Shaping a nanobody against a clostridial HNH protein

How does a nanobody hold a surface that mixes charged side chains, greasy ones and exposed backbone? Polar groups need partners to replace the water they give up, while hydrophobic groups need a close fit. That is the problem posed by this site on an HNH domain-containing protein from Clostridium, where helices, a short strand and loops meet.

Target sequence: MSYKHCVNCGSTRLLQKHHVIHRSECGALIHCKKNLVYLCRKCHTEETYAVHQKNGHELDIKLKLEFQNWLESVFTEDRYTLDEIRKKLDISKDAARSLSKLMDIDRGAYCREDIIRTAMGGKIIDLEEIK

Starting nanobody: EVQLVESGGGLVQPGGSLRLSCAASGRTFSDYAMGWFRQAPGKGRELVASISHFGLLTYYPDSVEGRFTISRDNAKRMVYLQMNSLRAEDTAVYYCAALEGGAFDPPSYYWGQGTQVTVSS

Predicted complex (target, then binder):
């Protein structure tokens, strides 16, 4: 049985795709599957609490923190080559090259913290920002 | 692939409580959003709780809101459903489900075998 639903309210109607990390925040992740979730039209754009609306900050932060936690779960070593990053993010070689321009390289590899911070658009989120 | 095994079902009086457990085995548990569904005789399967991959987003339909609580422990590979203030209409087979969903492909479900919950005086 196939079932799609809004990650915020559970609705199965009028589902729209949402990039958790926006193109302006990190364009390399546009085709990263883990960077995409479904939101219904109400939670995506229409209601004041929608992720793109004035009061959507809480939802936006929760989605970004979910993505950040995923990054931390797949990047468990101290350093990675660009090809290792590409494979873990499941992005194209061109996207990985684009990502590498935003990070410092040391002896052919990139450090874990820089990878995660860059993939988050330059800013690490913690739970205190939700409260 | 992931395999799911539910437990904790049984017979309970109206107003009582049960805690369902779902043990996951297989590949990375954090790759899945998790849900509990139920199916009463002669009815379709309905979602009664869902939880995001790391627990930051939960959803409940109005019929169980305030009475049911979903939680997960990724280190133990467990999902739980705490059911309080049970009513006769909560009687159903309860299924644990793992939802592997990307935006480009339809989500895939992995289902447990189900556990019977019966609320009766």

All structures and binding outcomes here are computational predictions, not assay measurements. Numbering runs sequentially along each chain rather than following an antibody scheme. Every edit is in the nanobody, and each candidate is built from and compared with the current lead, initially the starting design.

Candidate 1. F54H replaces a CDR2 phenylalanine lying against target Glu66, Asn69 and Trp70, and G102Y replaces a CDR3 glycine with no stable contact. Briefly, what do they do to predicted binding? Result: They impair it greatly, and both are dropped. No reliable pose emerges, so there are no new contacts to read. A more polar ring at 54 or added bulk at 102 could be responsible.

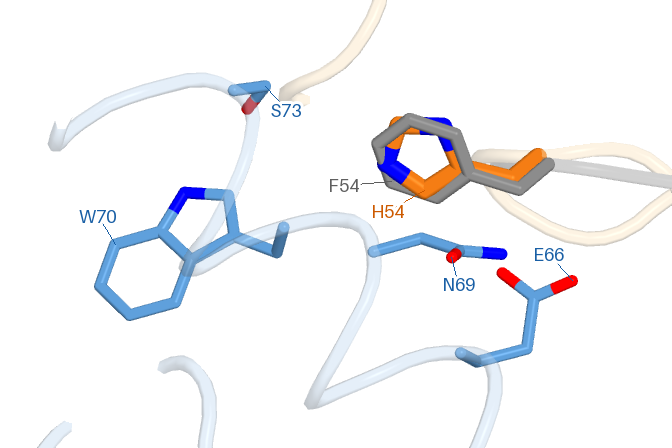
F54H near target Glu66, Asn69 and Trp70, with the old side chain gray, the new one orange and target residues blue. Only one of the repeated predictions is pictured each time, with dashes for its possible hydrogen bonds; the description keeps to bonds found in a majority of the models.

Candidate 2. L57I alters a CDR2 leucine touching target Val7, Lys62 and Leu63, while P107G removes a CDR3 proline resting on target Tyr3 and Lys4. Is this variant expected to keep, gain or lose binding? Result: Likely to gain, and it becomes the current lead. Ile57 retains Lys62 and Leu63, while Gly107 has no steady partner. The pose shifts, and the backbones of binder Asp31 and Gly101 hydrogen-bond to target Lys34 and Tyr38, respectively. A freer CDR3 may help, but neither edit is tested alone.

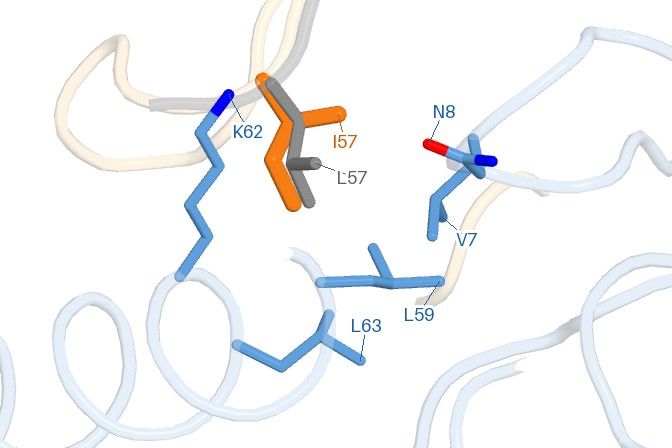
L57I beside target Val7, Lys62 and Leu63.

Candidate 3. D105G strips a CDR3 aspartate that now only grazes target Met1 and Ser2. Is predicted affinity likely to rise or fall? Result: Likely to fall, so Asp105 stays. The pose moves, Gly105 just brushes target Tyr38, and binder Gly101 and Gly102 lose backbone hydrogen bonds to target Tyr38 and His5. Perhaps a side chain here steadies the loop even when it touches little.

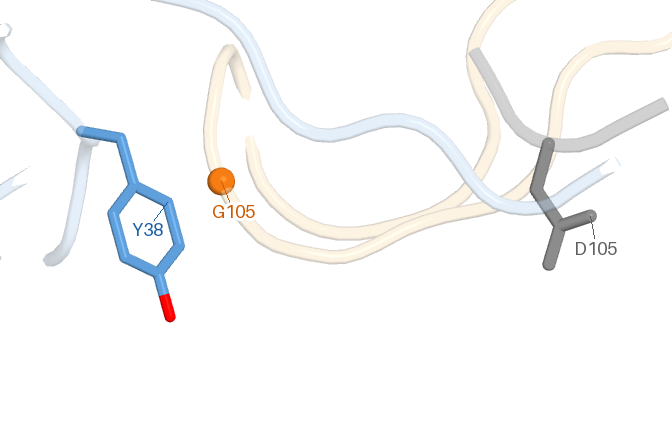
D105G near target Tyr38, with the old binder overlaid on the new pose.

Candidate 4. Y109D puts an acid in place of a CDR3 tyrosine that has no lasting contact in the current lead. What happens to modelled binding? Result: It improves, and the edit is carried forward. Asp109 sits against target Ser2 and Tyr3 and hydrogen-bonds to the Tyr3 backbone. The shorter side chain plausibly fits the target's N-terminal segment better. Binder Gly101 and Gly102 lose backbone bonds here too, so that loss alone cannot explain the previous outcome.

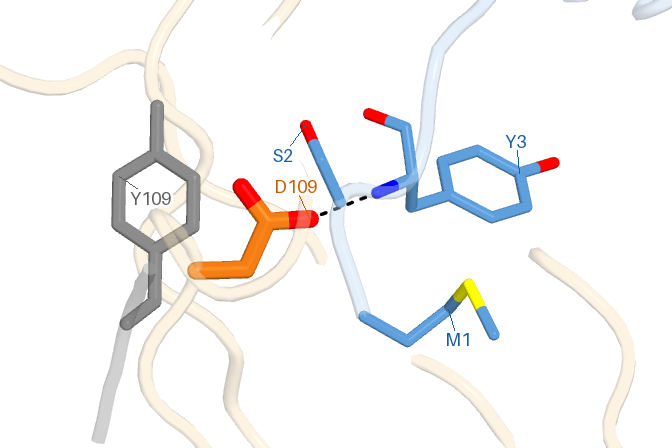
Y109D beside target Met1, Ser2 and Tyr3.

Candidate 5. G107N adds a side chain where glycine skims target Ser2, and D109R reverses the charge of the aspartate touching target Ser2 and Tyr3. Should we expect binding to be kept, gained or lost? Result: A loss is predicted, and neither edit is kept. Asn107 finds no regular partner, and Arg109 only grazes Tyr3, without the hydrogen bond. A long cation may suit this spot poorly, or the loop may need its glycine.

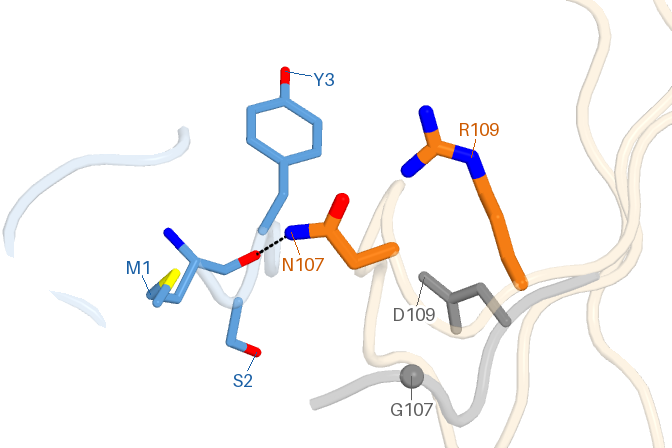
D109R and G107N near target Met1, Ser2 and Tyr3.

Candidate 6. F54S removes the ring lying on target Glu66, Asn69, Trp70 and Ser73, and S108N changes a CDR3 serine with no steady contact. How would you assess the likely affinity? Result: Predicted to fall sharply, so the current lead stands. Ser54 hydrogen-bonds to Glu66 and Asn69 but leaves Trp70 and Ser73, while Asn108 scarcely reaches target Met1. Binder His53 and Gly55 lose backbone bonds to Glu66. New polar contacts apparently cannot replace the ring's packing, although S108N may contribute.

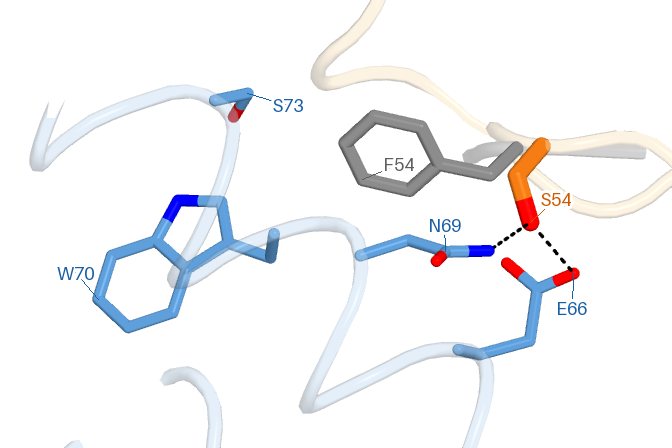
F54S facing target Glu66, Asn69, Trp70 and Ser73.

Candidate 7. In CDR2, L56Y enlarges a leucine set against target Leu65 and Glu66, and I57N replaces the isoleucine on target Lys62 and Leu63 with a polar residue. Briefly, the effect on computed binding? Result: It is badly impaired, and both edits are discarded. Tyr56 reaches further, adding target Lys62, Leu127 and a hydrogen bond to Asn69, but Asn57 loses Leu63. Placing an amide at a greasy spot may cost more than those additions repay, or the tyrosine may itself fit poorly.

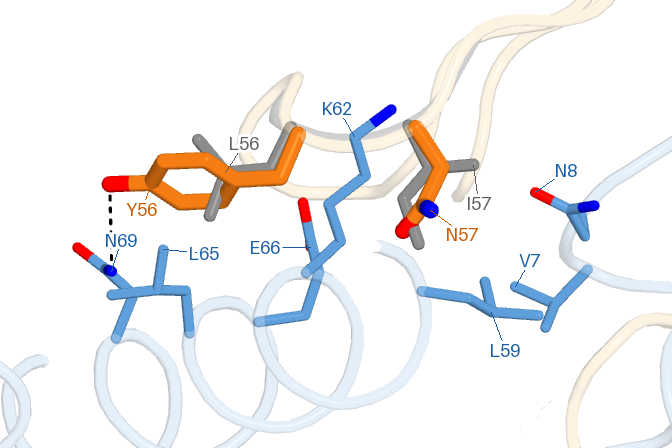
L56Y and I57N near target Lys62, Leu65, Glu66 and Asn69.

Candidate 8. D31Y replaces a CDR1 aspartate that holds target Lys34 through a salt bridge and a backbone hydrogen bond. Would you expect this variant to keep, gain or lose binding? Result: Likely to lose, so Asp31 remains. Tyr31 preserves the backbone bond and leans on the lysine, but cannot pair with its charge. This lone edit suggests that an acid suits the position better than a neutral ring.

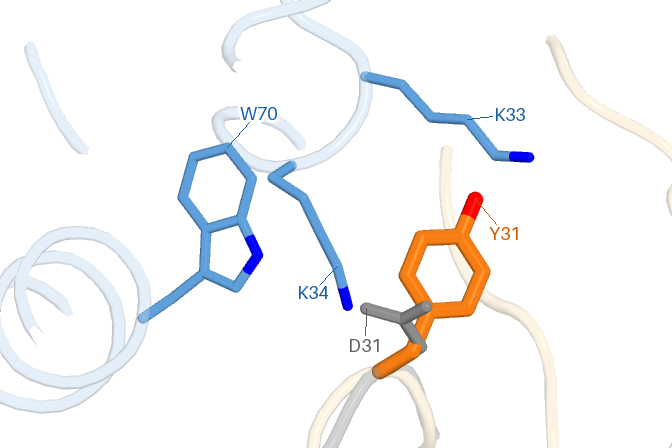
D31Y near target Lys33, Lys34 and Trp70.

Candidate 9. F54M exchanges the ring on target Glu66, Asn69, Trp70 and Ser73 for a flexible hydrophobic chain. Is affinity likely to rise or fall? Result: A large fall is predicted, and Phe54 stays. Met54 touches target Leu65, Glu66 and Asn69 but misses Trp70 and Ser73, and binder Asp31 loses its salt bridge. This edit isolates position 54, suggesting that greasiness is insufficient and that phenylalanine's flat ring matters.

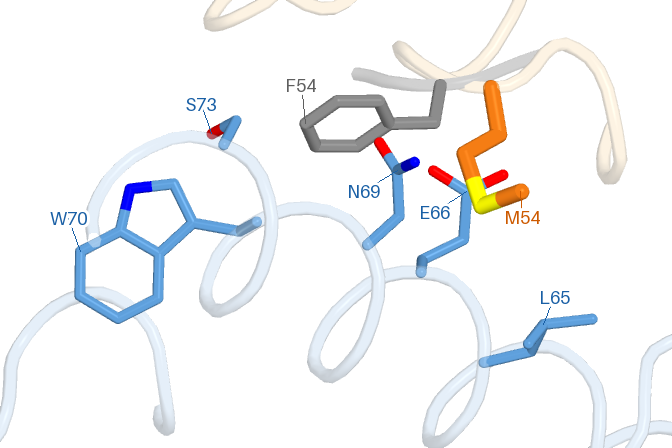
F54M among target Leu65, Glu66, Asn69 and Trp70.

Candidate 10. Y59W enlarges a CDR2 tyrosine that lies on target Cys9 and Gly10 and hydrogen-bonds to the Cys9 backbone. G102L replaces a glycine brushing target Leu36 and Tyr38. What do these do to predicted binding? Result: Essentially nothing, and neither is adopted. Trp59 keeps the tyrosine's contacts and adds target Asn8, while Leu102 meets target His5 and Val7. Binder Asp31 loses its backbone bond to target Lys34, so gains and losses may cancel.

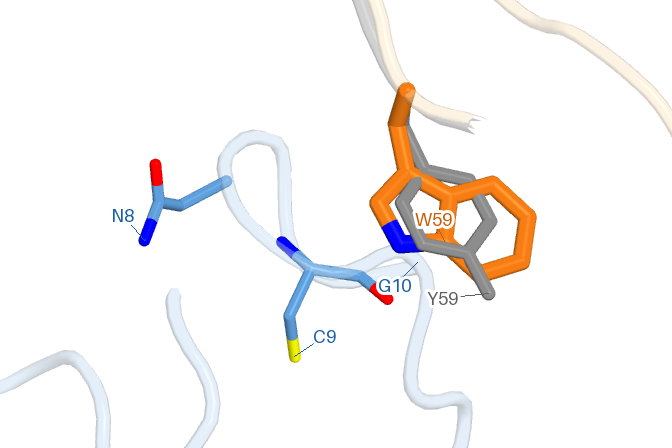
Y59W against target Asn8, Cys9 and Gly10.

Candidate 11. H53A trims a CDR2 histidine whose backbone bonds to target Glu66, and P106G removes a CDR3 proline that grazes target Ser2. Is binding expected to hold, strengthen or weaken? Result: Likely to strengthen, giving a new current lead. Ala53 keeps the backbone bond, and Gly106 makes no steady contact. Binder Asp31 trades its salt bridge for a hydrogen bond to target Trp70, so that bridge seems dispensable in this setting. Less crowding or a more pliable loop might help, but the contacts do not settle it.

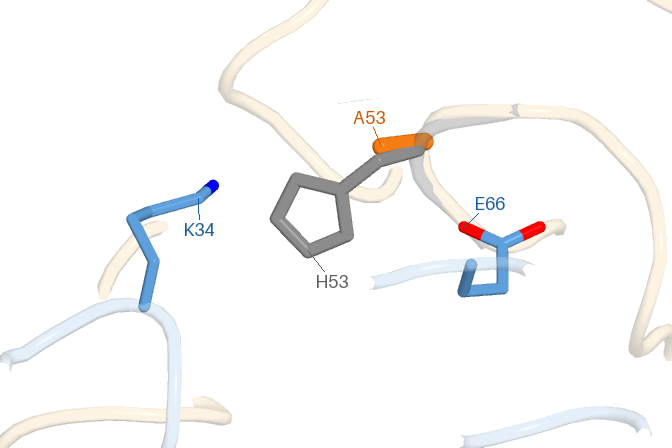
H53A near target Lys34 and Glu66.

Candidate 12. D105Y installs a ring where the aspartate now just reaches target Lys4. Is modelled affinity likely to be gained or lost? Result: Likely neither, and the current lead is unchanged. Tyr105 packs against target Lys33 and Leu36, and binder Phe104 gains a backbone bond to Leu36, while binder Leu47 leaves target Tyr3. Since tyrosine is tolerated where glycine was not, having a side chain may matter more than its charge.

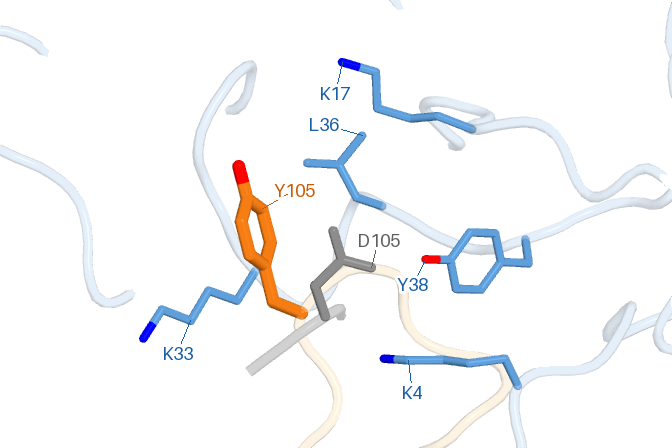
D105Y near target Lys4, Lys33, Leu36 and Tyr38.

Candidate 13. G102V adds a branched side chain where glycine lightly touches target Val37 and Tyr38. D109P replaces the aspartate that rests on target Ser2 and bonds to the backbone of target Tyr3. Briefly, how does predicted binding respond? Result: It improves, and both edits enter the current lead. In a shifted pose, Val102 nestles against target Glu66 and Phe67, while Pro109 only skims Tyr3. Binder Arg45 packs against Tyr3, and binder Asp31 regains its salt bridge. Valine may fill a hydrophobic niche and proline may shape the loop, but their shares are unknown.

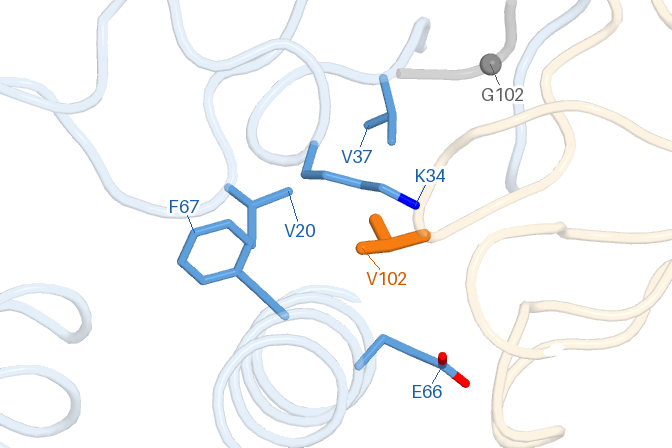
G102V near target Val37, Glu66 and Phe67, with the old binder overlaid on the new pose.

Candidate 14. A33G shrinks a CDR1 alanine with no stable target contact, and G106I adds bulk to a glycine brushing target Tyr3, Lys4 and His5. Do you expect binding to be kept, gained or lost? Result: A loss is predicted, so both are set aside. Gly33 still has no steady partner. Ile106 packs against Tyr3, but the pose shifts, and binder Arg45, Val102 and Ala103 lose contact with target Tyr3, Glu66 and Val7, respectively. The isoleucine may displace CDR3, though A33G could also contribute.

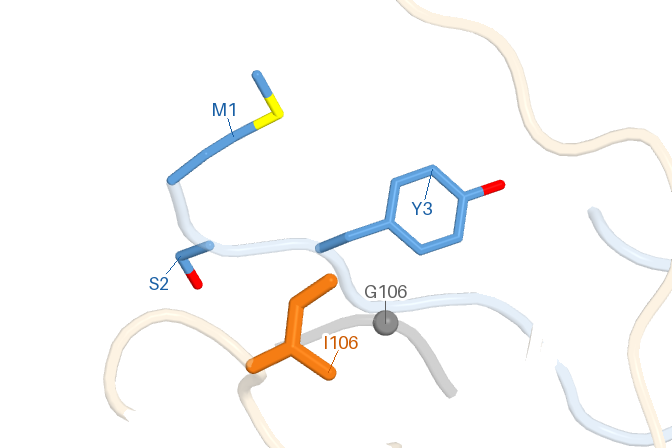
G106I beside target Met1, Ser2 and Tyr3, with the old binder overlaid on the new pose.

Candidate 15. A53H restores histidine where alanine's backbone bonds to target Glu66. L56K puts a charge in place of the leucine on target Lys62, Leu65 and Glu66. Is affinity likely to rise or fall? Result: Predicted to fall steeply, and neither edit is retained. No trustworthy pose is found. Earlier leads accommodated His53, so suspicion falls on a lysine beside target Leu65 and Lys62, but this remains an inference.

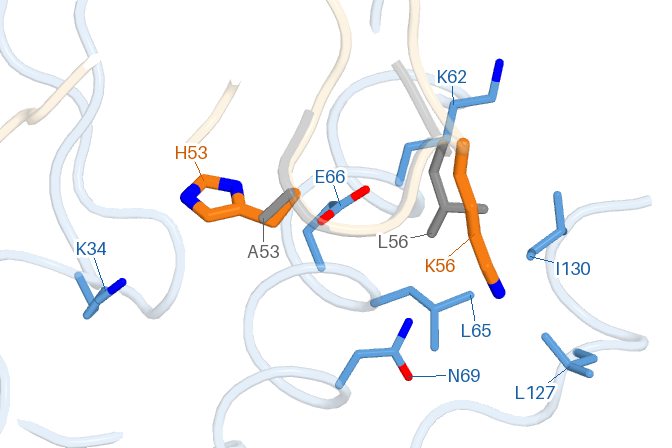
A53H and L56K near target Lys62, Leu65 and Glu66, with the variant overlaid on the earlier design's pose.

The best design overall is candidate 13, which carries H53A, L57I, G102V, P106G, P107G and Y109P relative to the start. Its predicted binding is far better than the starting design's, and its interface is modelled with confidence.

Final nanobody: EVQLVESGGGLVQPGGSLRLSCAASGRTFSDYAMGWFRQAPGKGRELVASISAFGLITYYPDSVEGRFTISRDNAKRMVYLQMNSLRAEDTAVYYCAALEGVAFDGGSPYWGQGTQVTVSS

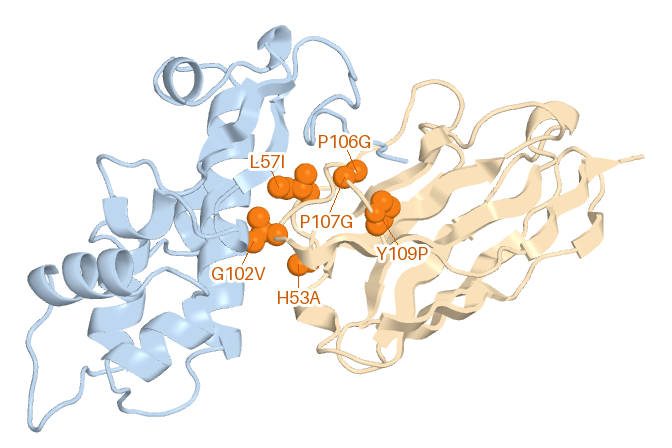
The final complex, with the target pale blue, the binder pale orange and side chains that differ from the start as orange spheres.

So what does this target want? The predictions favor a CDR2 that surrounds target Glu66 with hydrogen bonds from Ser52 and the backbone of residues 53 to 56, with alanine sufficient at 53. They favor phenylalanine at 54 against target Trp70, aliphatic side chains at 56 and 57 against target Leu65 and Leu63, and an aromatic at 59 over target Cys9. In CDR1, an acid at 31 suits target Lys34.

In CDR3, the favored design sets a compact valine at 102 against target Phe67, and Ala103, Phe104 and Asp105 along target His5, Val7 and Tyr38. Glycines at 106 and 107 and proline at 109 complete the loop, though each arrived alongside another edit. Framework Phe37, Arg45 and Trp111 gather around target Tyr3.

The predictions most clearly discourage replacing Phe54, and also disfavor tyrosine at 31 and glycine at 105. Paired edits argue less directly against polar or charged residues at 56 and 57, bulk at 106 and arginine at 109. Throughout, extra contacts at an edited residue are no guarantee of better predicted binding.